# Shaping a minibinder for a coffee O-methyltransferase dimerisation domain

The target, from a Coffea protein containing a plant O-methyltransferase dimerisation domain: MEKVENLVELREAQDYAGSQVFNFRKCASLKCAIELGIPDVIDQHGKPITISDLISALPINISKSIHIHRLMRFLSNVGFFVQQNEGYSLSTAGLLLLKNEPFNMRAFIYYVSDPIALKHWNFLTEWFENDDPSPFDTTHC

The starting binder, 67 residues long: QGFTPDEYELLGAEFDASADHGSPRLKKHALEYAKIQARLLKETNVPPDSARGRFLQRMVEIEKKLQ

Backbone model:
Amino acid sequence: MEKVENLVELREAQDYAGSQVFNFRKCASLKCAIELGIPDVIDQHGKPITISDLISALPINISKSIHIHRLMRFLSNVGFFVQQNEGYSLSTAGLLLLKNEPFNMRAFIYYVSDPIALKHWNFLTEWFENDDPSPFDTTHC
Amino acid sequence: QGFTPDEYELLGAEFDASADHGSPRLKKHALEYAKIQARLLKETNVPPDSARGRFLQRMVEIEKKLQ
């Protein structure tokens, strides 16, 4: 196997590893969207919502509106929103973010992104090294 | 395209640990999720001997534990 081929495999492995590690940002972004009420505002609008109309309906500091553009683009690329000429709408996955959807994933998103849950994972190595019965004991929560 | 069998097992173990040792907030979220997953088991034809089917059955037990 040539060195160039090995370097291509290494770069592809780096991209894969980076993508897997960066998945935590997807969870944090979804939590932010549901806490701001973005899916429910889109649904209540009844048609694709412009970024301007979305921002006006959100409980945010207007000086941070540019960051809503980034959030919406990111979550659309992940597959929760659909960007159309007239604005944003919910994908099928985005419907699972709605308060009143009977099979919603809101509790799962809150669970995996909870600061205490994330803190426990940061102590996982210490837990393996001690005799506590659960990582929750190791984090003293 | 969804969770592998190993990922389902890891997730199930995490919910079990949260049901036993989690904070009230984590238990509330786990219960709410488990209710939805238990309902999916009733309303869909998930093979019971599949990784997803075993996970959904585990959620039924977690719901009972947390109620």

The site is a largely aromatic patch made up of the target's helical Met105, Phe108, Tyr110, Tyr111, Trp121 and Phe136 and loop residues such as Phe103 and Asp114. The binder meets it mainly with its first two helices. Below, residues numbered above 100 are the target's, and all others are the binder's.

All structures and binding changes here are computed, not measured. Each round builds on the best design so far and is compared with it.

## Round 1

How do leucine in place of Phe3 and threonine in place of Ile36 alter the interaction?

It is predicted to diminish, so the starting design stays. Phe3, in a loop, only grazes Phe108, while Ile36 on helix 2 rests against Phe103. Smaller, more polar threonine may suit that ring less, but the variant has no reliable pose to confirm this.

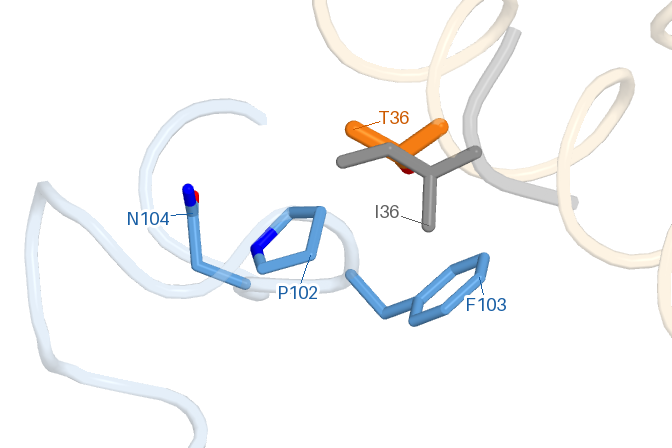
Threonine in place of Ile36 near Phe103 and Asn104, with the old side chain gray, the new one orange and target residues blue. Here and below, any dashes link polar atoms that lie close in one sampled model; only those that persist from model to model count as bonds in the text.

## Round 2

Should I prioritize valine in place of Phe15 with leucine in place of Tyr33?

No, predicted binding falls. Phe15 on helix 1 lies against Phe108 and Tyr111, and Tyr33 on helix 2 against Met105 and Phe108. Removing both rings plausibly leaves this patch poorly covered, though the variant's position on the target is uncertain.

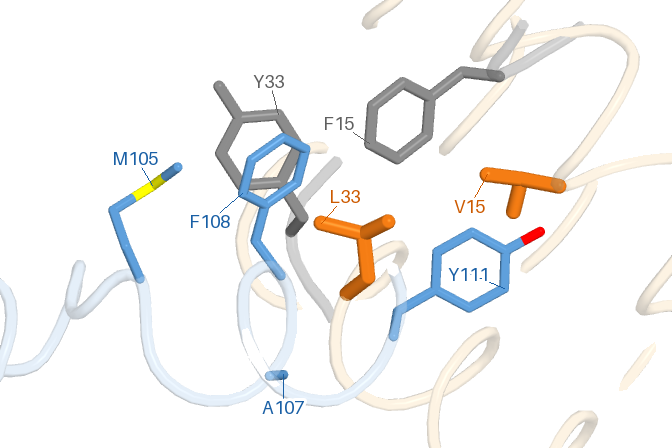
Leucine in place of Tyr33 and valine in place of Phe15, with Met105, Phe108 and Tyr111.

## Round 3

Is there reason to worry about glycine in place of Phe15 with phenylalanine in place of Leu26?

Yes, binding is predicted to worsen. Glycine removes the ring facing Phe108 and Tyr111 and tends to loosen helices. Leu26 on helix 2 sits among Tyr111, Asp114, Ala117 and Phe136, where a ring may fit badly. No dependable pose emerges to test either idea.

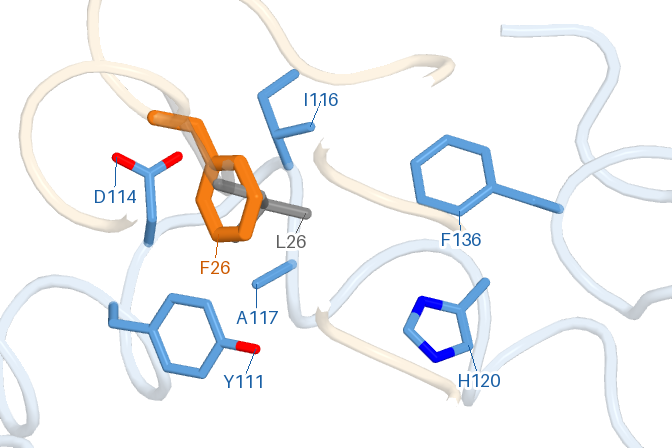
Phenylalanine in place of Leu26, with Tyr111, Asp114, Ala117 and Phe136.

## Round 4

Can I order leucine in place of Ala30 with phenylalanine in place of Tyr33 without losing binding?

Yes, binding is expected to improve, and both substitutions carry forward. On helix 2, Leu30 keeps alanine's contact with Tyr111 while offering more nonpolar surface. Phe33 still meets Met105 and Phe108, without a hydroxyl to accommodate. Either could help. Nearby, Ser23 and Leu26 gain contact with Ile116, while Leu26 leaves Phe136.

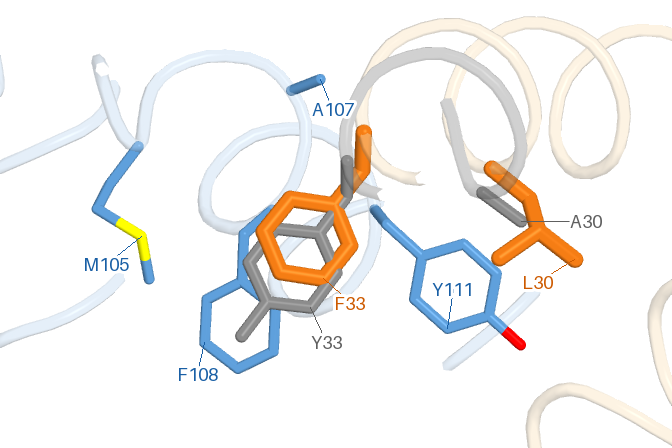
Phenylalanine in place of Tyr33 and leucine in place of Ala30, with Met105, Phe108 and Tyr111.

## Round 5

What do leucine in place of Phe15 and tyrosine in place of Arg25 do to the interaction?

They diminish it in the prediction. Leu15 keeps Tyr111 but loses Phe108. On helix 2, neutral Tyr25 touches Asp114 but cannot replace arginine's salt bridge. Leu30 also parts from Tyr111, and new contacts with Ala107 and Asn104 apparently do not compensate.

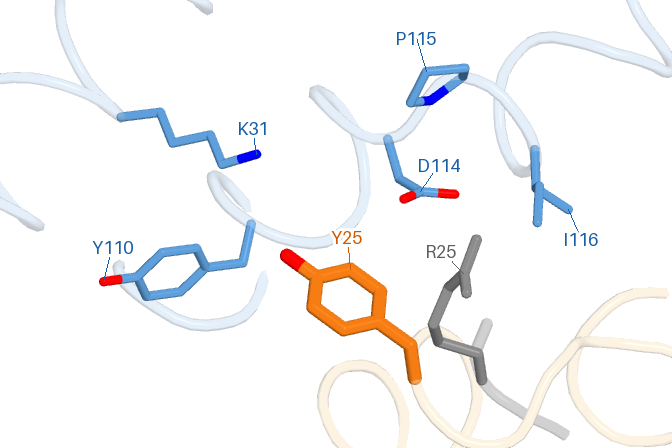
Tyrosine in place of Arg25, with Tyr110, Asp114 and Ile116.

## Round 6

Does tryptophan in place of Phe15 with isoleucine in place of Leu26 deserve priority?

No, predicted binding falls sharply, with no trustworthy pose. Tryptophan may be too bulky between Phe108 and Tyr111. Isoleucine branches closer to the backbone than leucine and may fit less well among Tyr111, Asp114, Ile116 and Ala117.

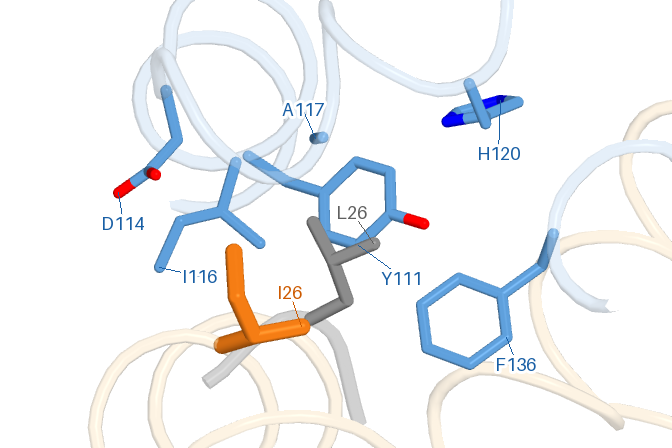
Isoleucine in place of Leu26, with Tyr111, Asp114, Ile116 and Ala117.

## Round 7

Should aspartate in place of Glu14 with leucine in place of Gly22 concern me?

No, the pair is predicted to enhance binding, and both are kept. On helix 1, the shorter Asp14 stays against Trp121 but gives up glutamate's hydrogen bonds to it and Tyr111. In the loop, Gly22 merely brushes Phe136, whereas Leu22 settles against Tyr111, and neighbouring His21 gains a hydrogen bond to Asp137. These gains may outweigh the losses.

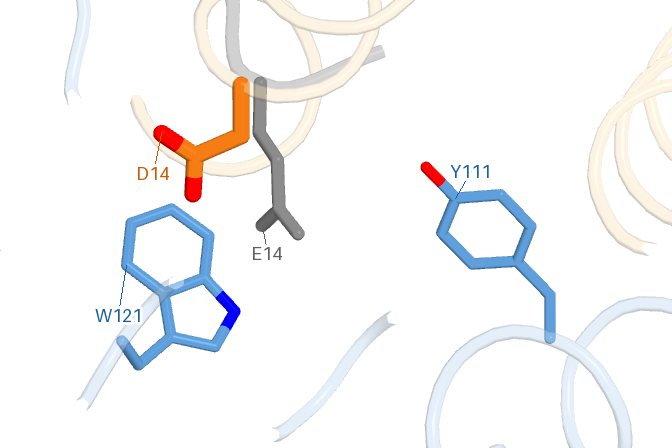
Aspartate in place of Glu14, with Tyr111 and Trp121.

## Round 8

Is binding safe with glutamate in place of Asp16 and alanine in place of Ser18?

Yes, predicted binding improves, making this the best design so far. Position 16 makes no lasting target contact with either residue. Ala18 keeps serine's contact with Phe136 but drops its hydrogen bond to Tyr111. The contacts do not explain the gain, though both new residues generally favor helices and might steady helix 1.

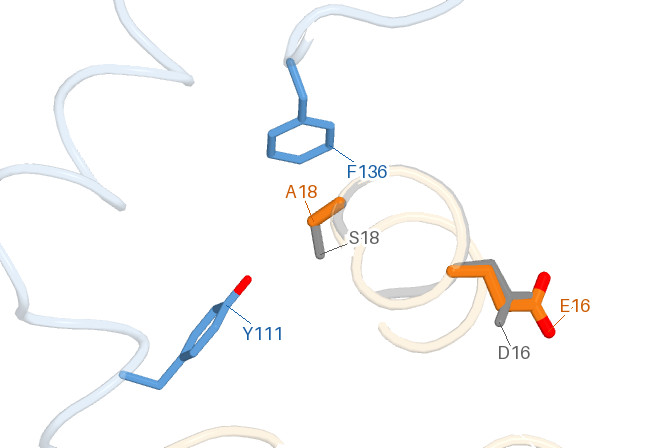
Alanine in place of Ser18 and glutamate in place of Asp16, with Tyr111 and Phe136.

## Round 9

How does the interaction respond to tyrosine in place of Phe3 and asparagine in place of Ala18?

It is greatly diminished in the prediction. Phe3 by now rests on Phe108, which Tyr3 scarcely reaches. Asn18 keeps Phe136 and adds a hydrogen bond to Ser134, but Ala17 and His21 lose Phe136, and Asp14 loses Trp121. The larger polar side chain may disturb its neighbours' packing.

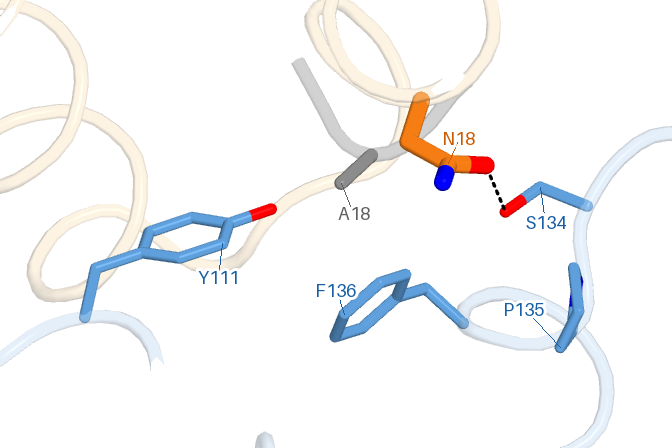
Asparagine in place of Ala18, with Tyr111, Ser134 and Phe136.

## Round 10

Should I favor serine in place of Ala18 with phenylalanine in place of Leu26?

No, computed binding falls steeply. Ser18 restores the hydrogen bond to Tyr111, and Phe26 touches the same residues as leucine, so lost contacts are not the explanation. The ring may crowd its pocket, and serine may undo part of round 8's gain.

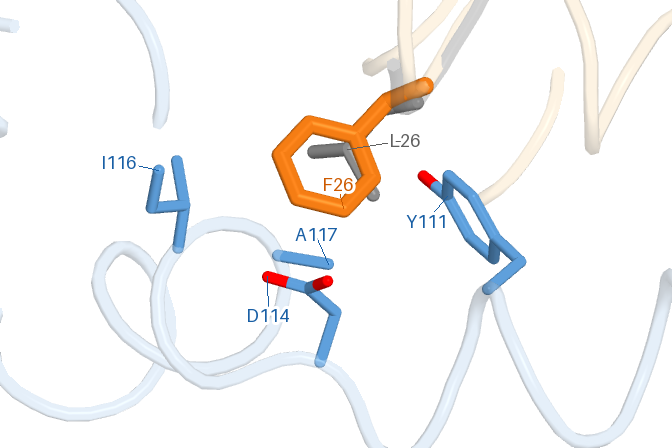
Phenylalanine in place of Leu26, with Tyr111, Asp114, Ile116 and Ala117.

## Round 11

Need I worry about threonine in place of Ile36 with isoleucine in place of Arg39?

Yes, binding is predicted to weaken. Both helix 2 positions still touch Phe103. The shorter side chains may cover its ring less fully, a reading consistent with round 1.

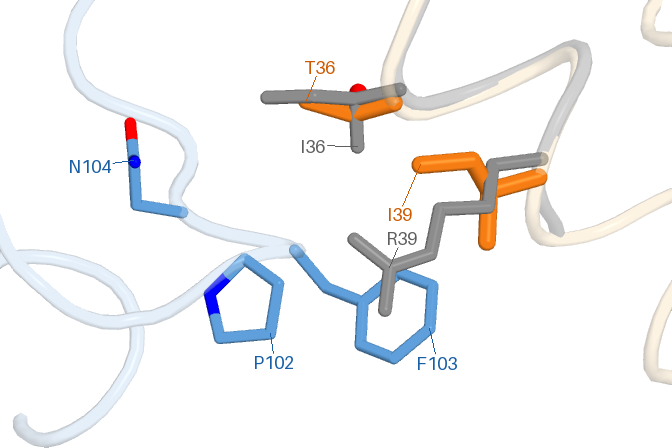
Threonine in place of Ile36 and isoleucine in place of Arg39, with Pro102, Phe103 and Asn104.

## Round 12

Can I order isoleucine in place of Leu30 with tyrosine in place of Phe33 and keep binding?

No, binding is expected to drop. Ile30 still meets Tyr111, and Tyr33 still meets Met105 and Phe108. Glu32 gains Ala107, but Leu22 loses Tyr111. The altered branching or the returning hydroxyl may unsettle the packing.

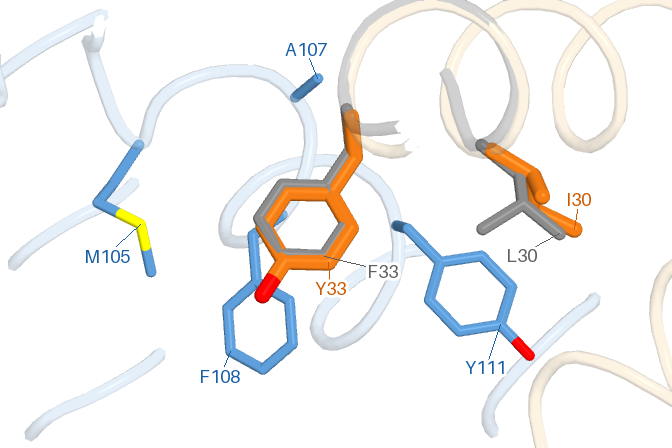
Tyrosine in place of Phe33 and isoleucine in place of Leu30, with Met105, Phe108 and Tyr111.

## Round 13

How do valine in place of His21 and tryptophan in place of Leu26 change the interaction?

It is predicted to diminish greatly, and no convincing pose is found. His21 lies against Phe136 and hydrogen-bonds to Asp137, which valine's side chain cannot do. Tryptophan probably overfills leucine's space beside Tyr111 and Ala117.

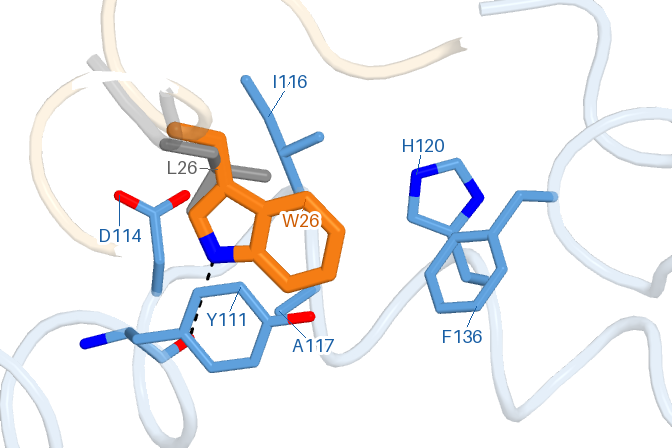
Tryptophan in place of Leu26, with Tyr111, Ile116, Ala117 and Phe136.

## Round 14

Is isoleucine in place of both Ala17 and Leu40 worth prioritizing?

No, predicted binding falls. Ile17 on helix 1 keeps Phe136, and Ile40 on helix 2 keeps Phe103, but His21 loses its hold on Asp137. Added bulk at position 17, about one turn from the histidine, may displace it.

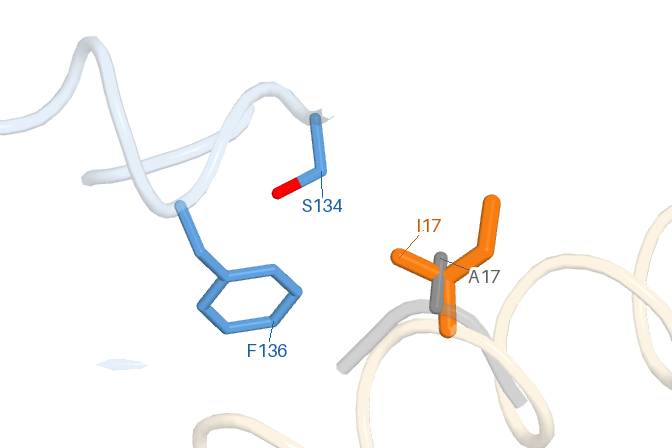
Isoleucine in place of Ala17, with Ser134 and Phe136.

## Round 15

Should I be wary of methionine in place of His29 with valine in place of Glu43?

No, predicted binding is about the same, so the best design so far stays. On helix 2, Met29 lies against Tyr110 and Tyr111 as histidine does. Val43 reaches Phe103, which glutamate only skims, and Glu32 gains Ala107, with no evident net benefit.

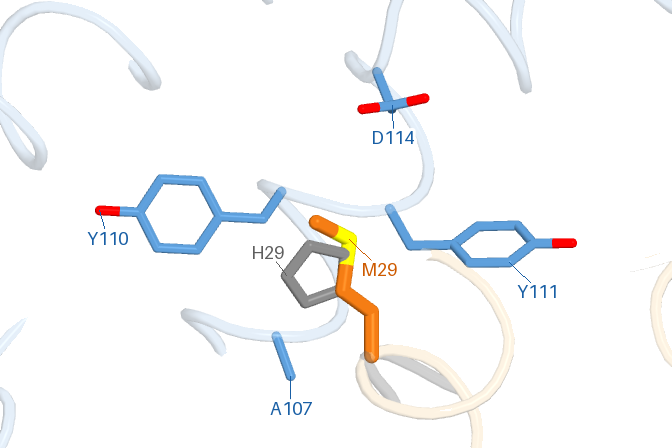
Methionine in place of His29, with Ala107, Tyr110 and Tyr111.

## Round 16

Can I order glutamate in place of both Asp14 and Asp49 without giving up binding?

No, binding is expected to drop. Glu14 touches Trp121 just as aspartate does, without recovering its earlier hydrogen bonds. Position 49, in a loop, has no stable target contact either way. The contacts leave this result unexplained.

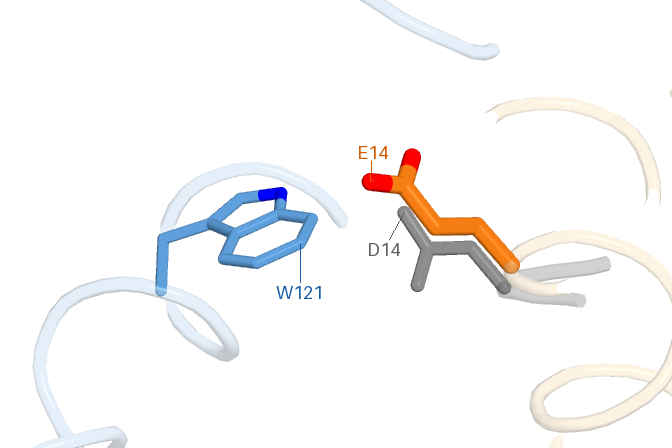
Glutamate in place of Asp14, with Trp121.

## The final design and what the target wants

The best design overall comes from round 8: QGFTPDEYELLGADFEAAADHLSPRLKKHLLEFAKIQARLLKETNVPPDSARGRFLQRMVEIEKKLQ

It carries Asp14, Glu16, Ala18, Leu22, Leu30 and Phe33. It is predicted to bind far better than the starting design, and its interface is modelled with confidence.

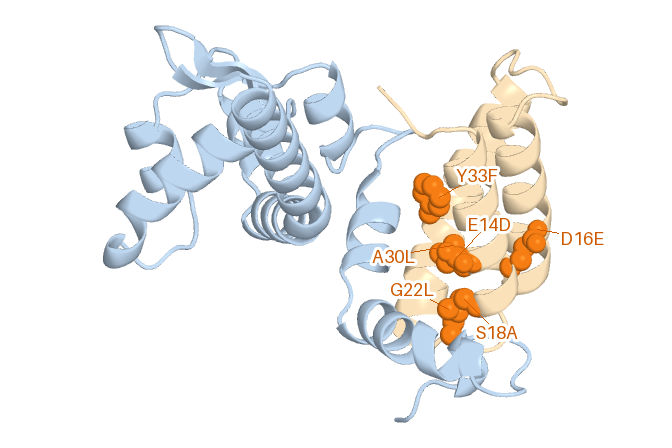
The final complex, with the target pale blue, the binder pale orange and side chains that differ from the start as orange spheres.

Because substitutions come in pairs, each single-position preference is an inference. The predictions favor nonpolar side chains of well-matched shape around the target's Phe108 and Tyr111. The binder's Phe3, Leu11, Phe15 and Phe33 cover the first, while Phe15, Leu22, Leu26 and Leu30 surround the second. Every variant that replaces Phe15 or Leu26 fares worse, whether the newcomer is larger or not.

At the edges, the predictions favor small alanines at 17 and 18 against Phe136, aspartate at 14 beside Trp121, and long or branched side chains on Phe103, as supplied by Ile36, Arg39 and Leu40. They also favor keeping two polar links, His21 to Asp137 and Arg25 to Asp114. Positions 29 and 43 appear more tolerant.

They argue against rings at 26, tyrosine at 3 or 33, and extra bulk at 17 or 18. An added hydrogen bond from position 18 brings no predicted advantage in the variants tried, suggesting that close fit matters more there.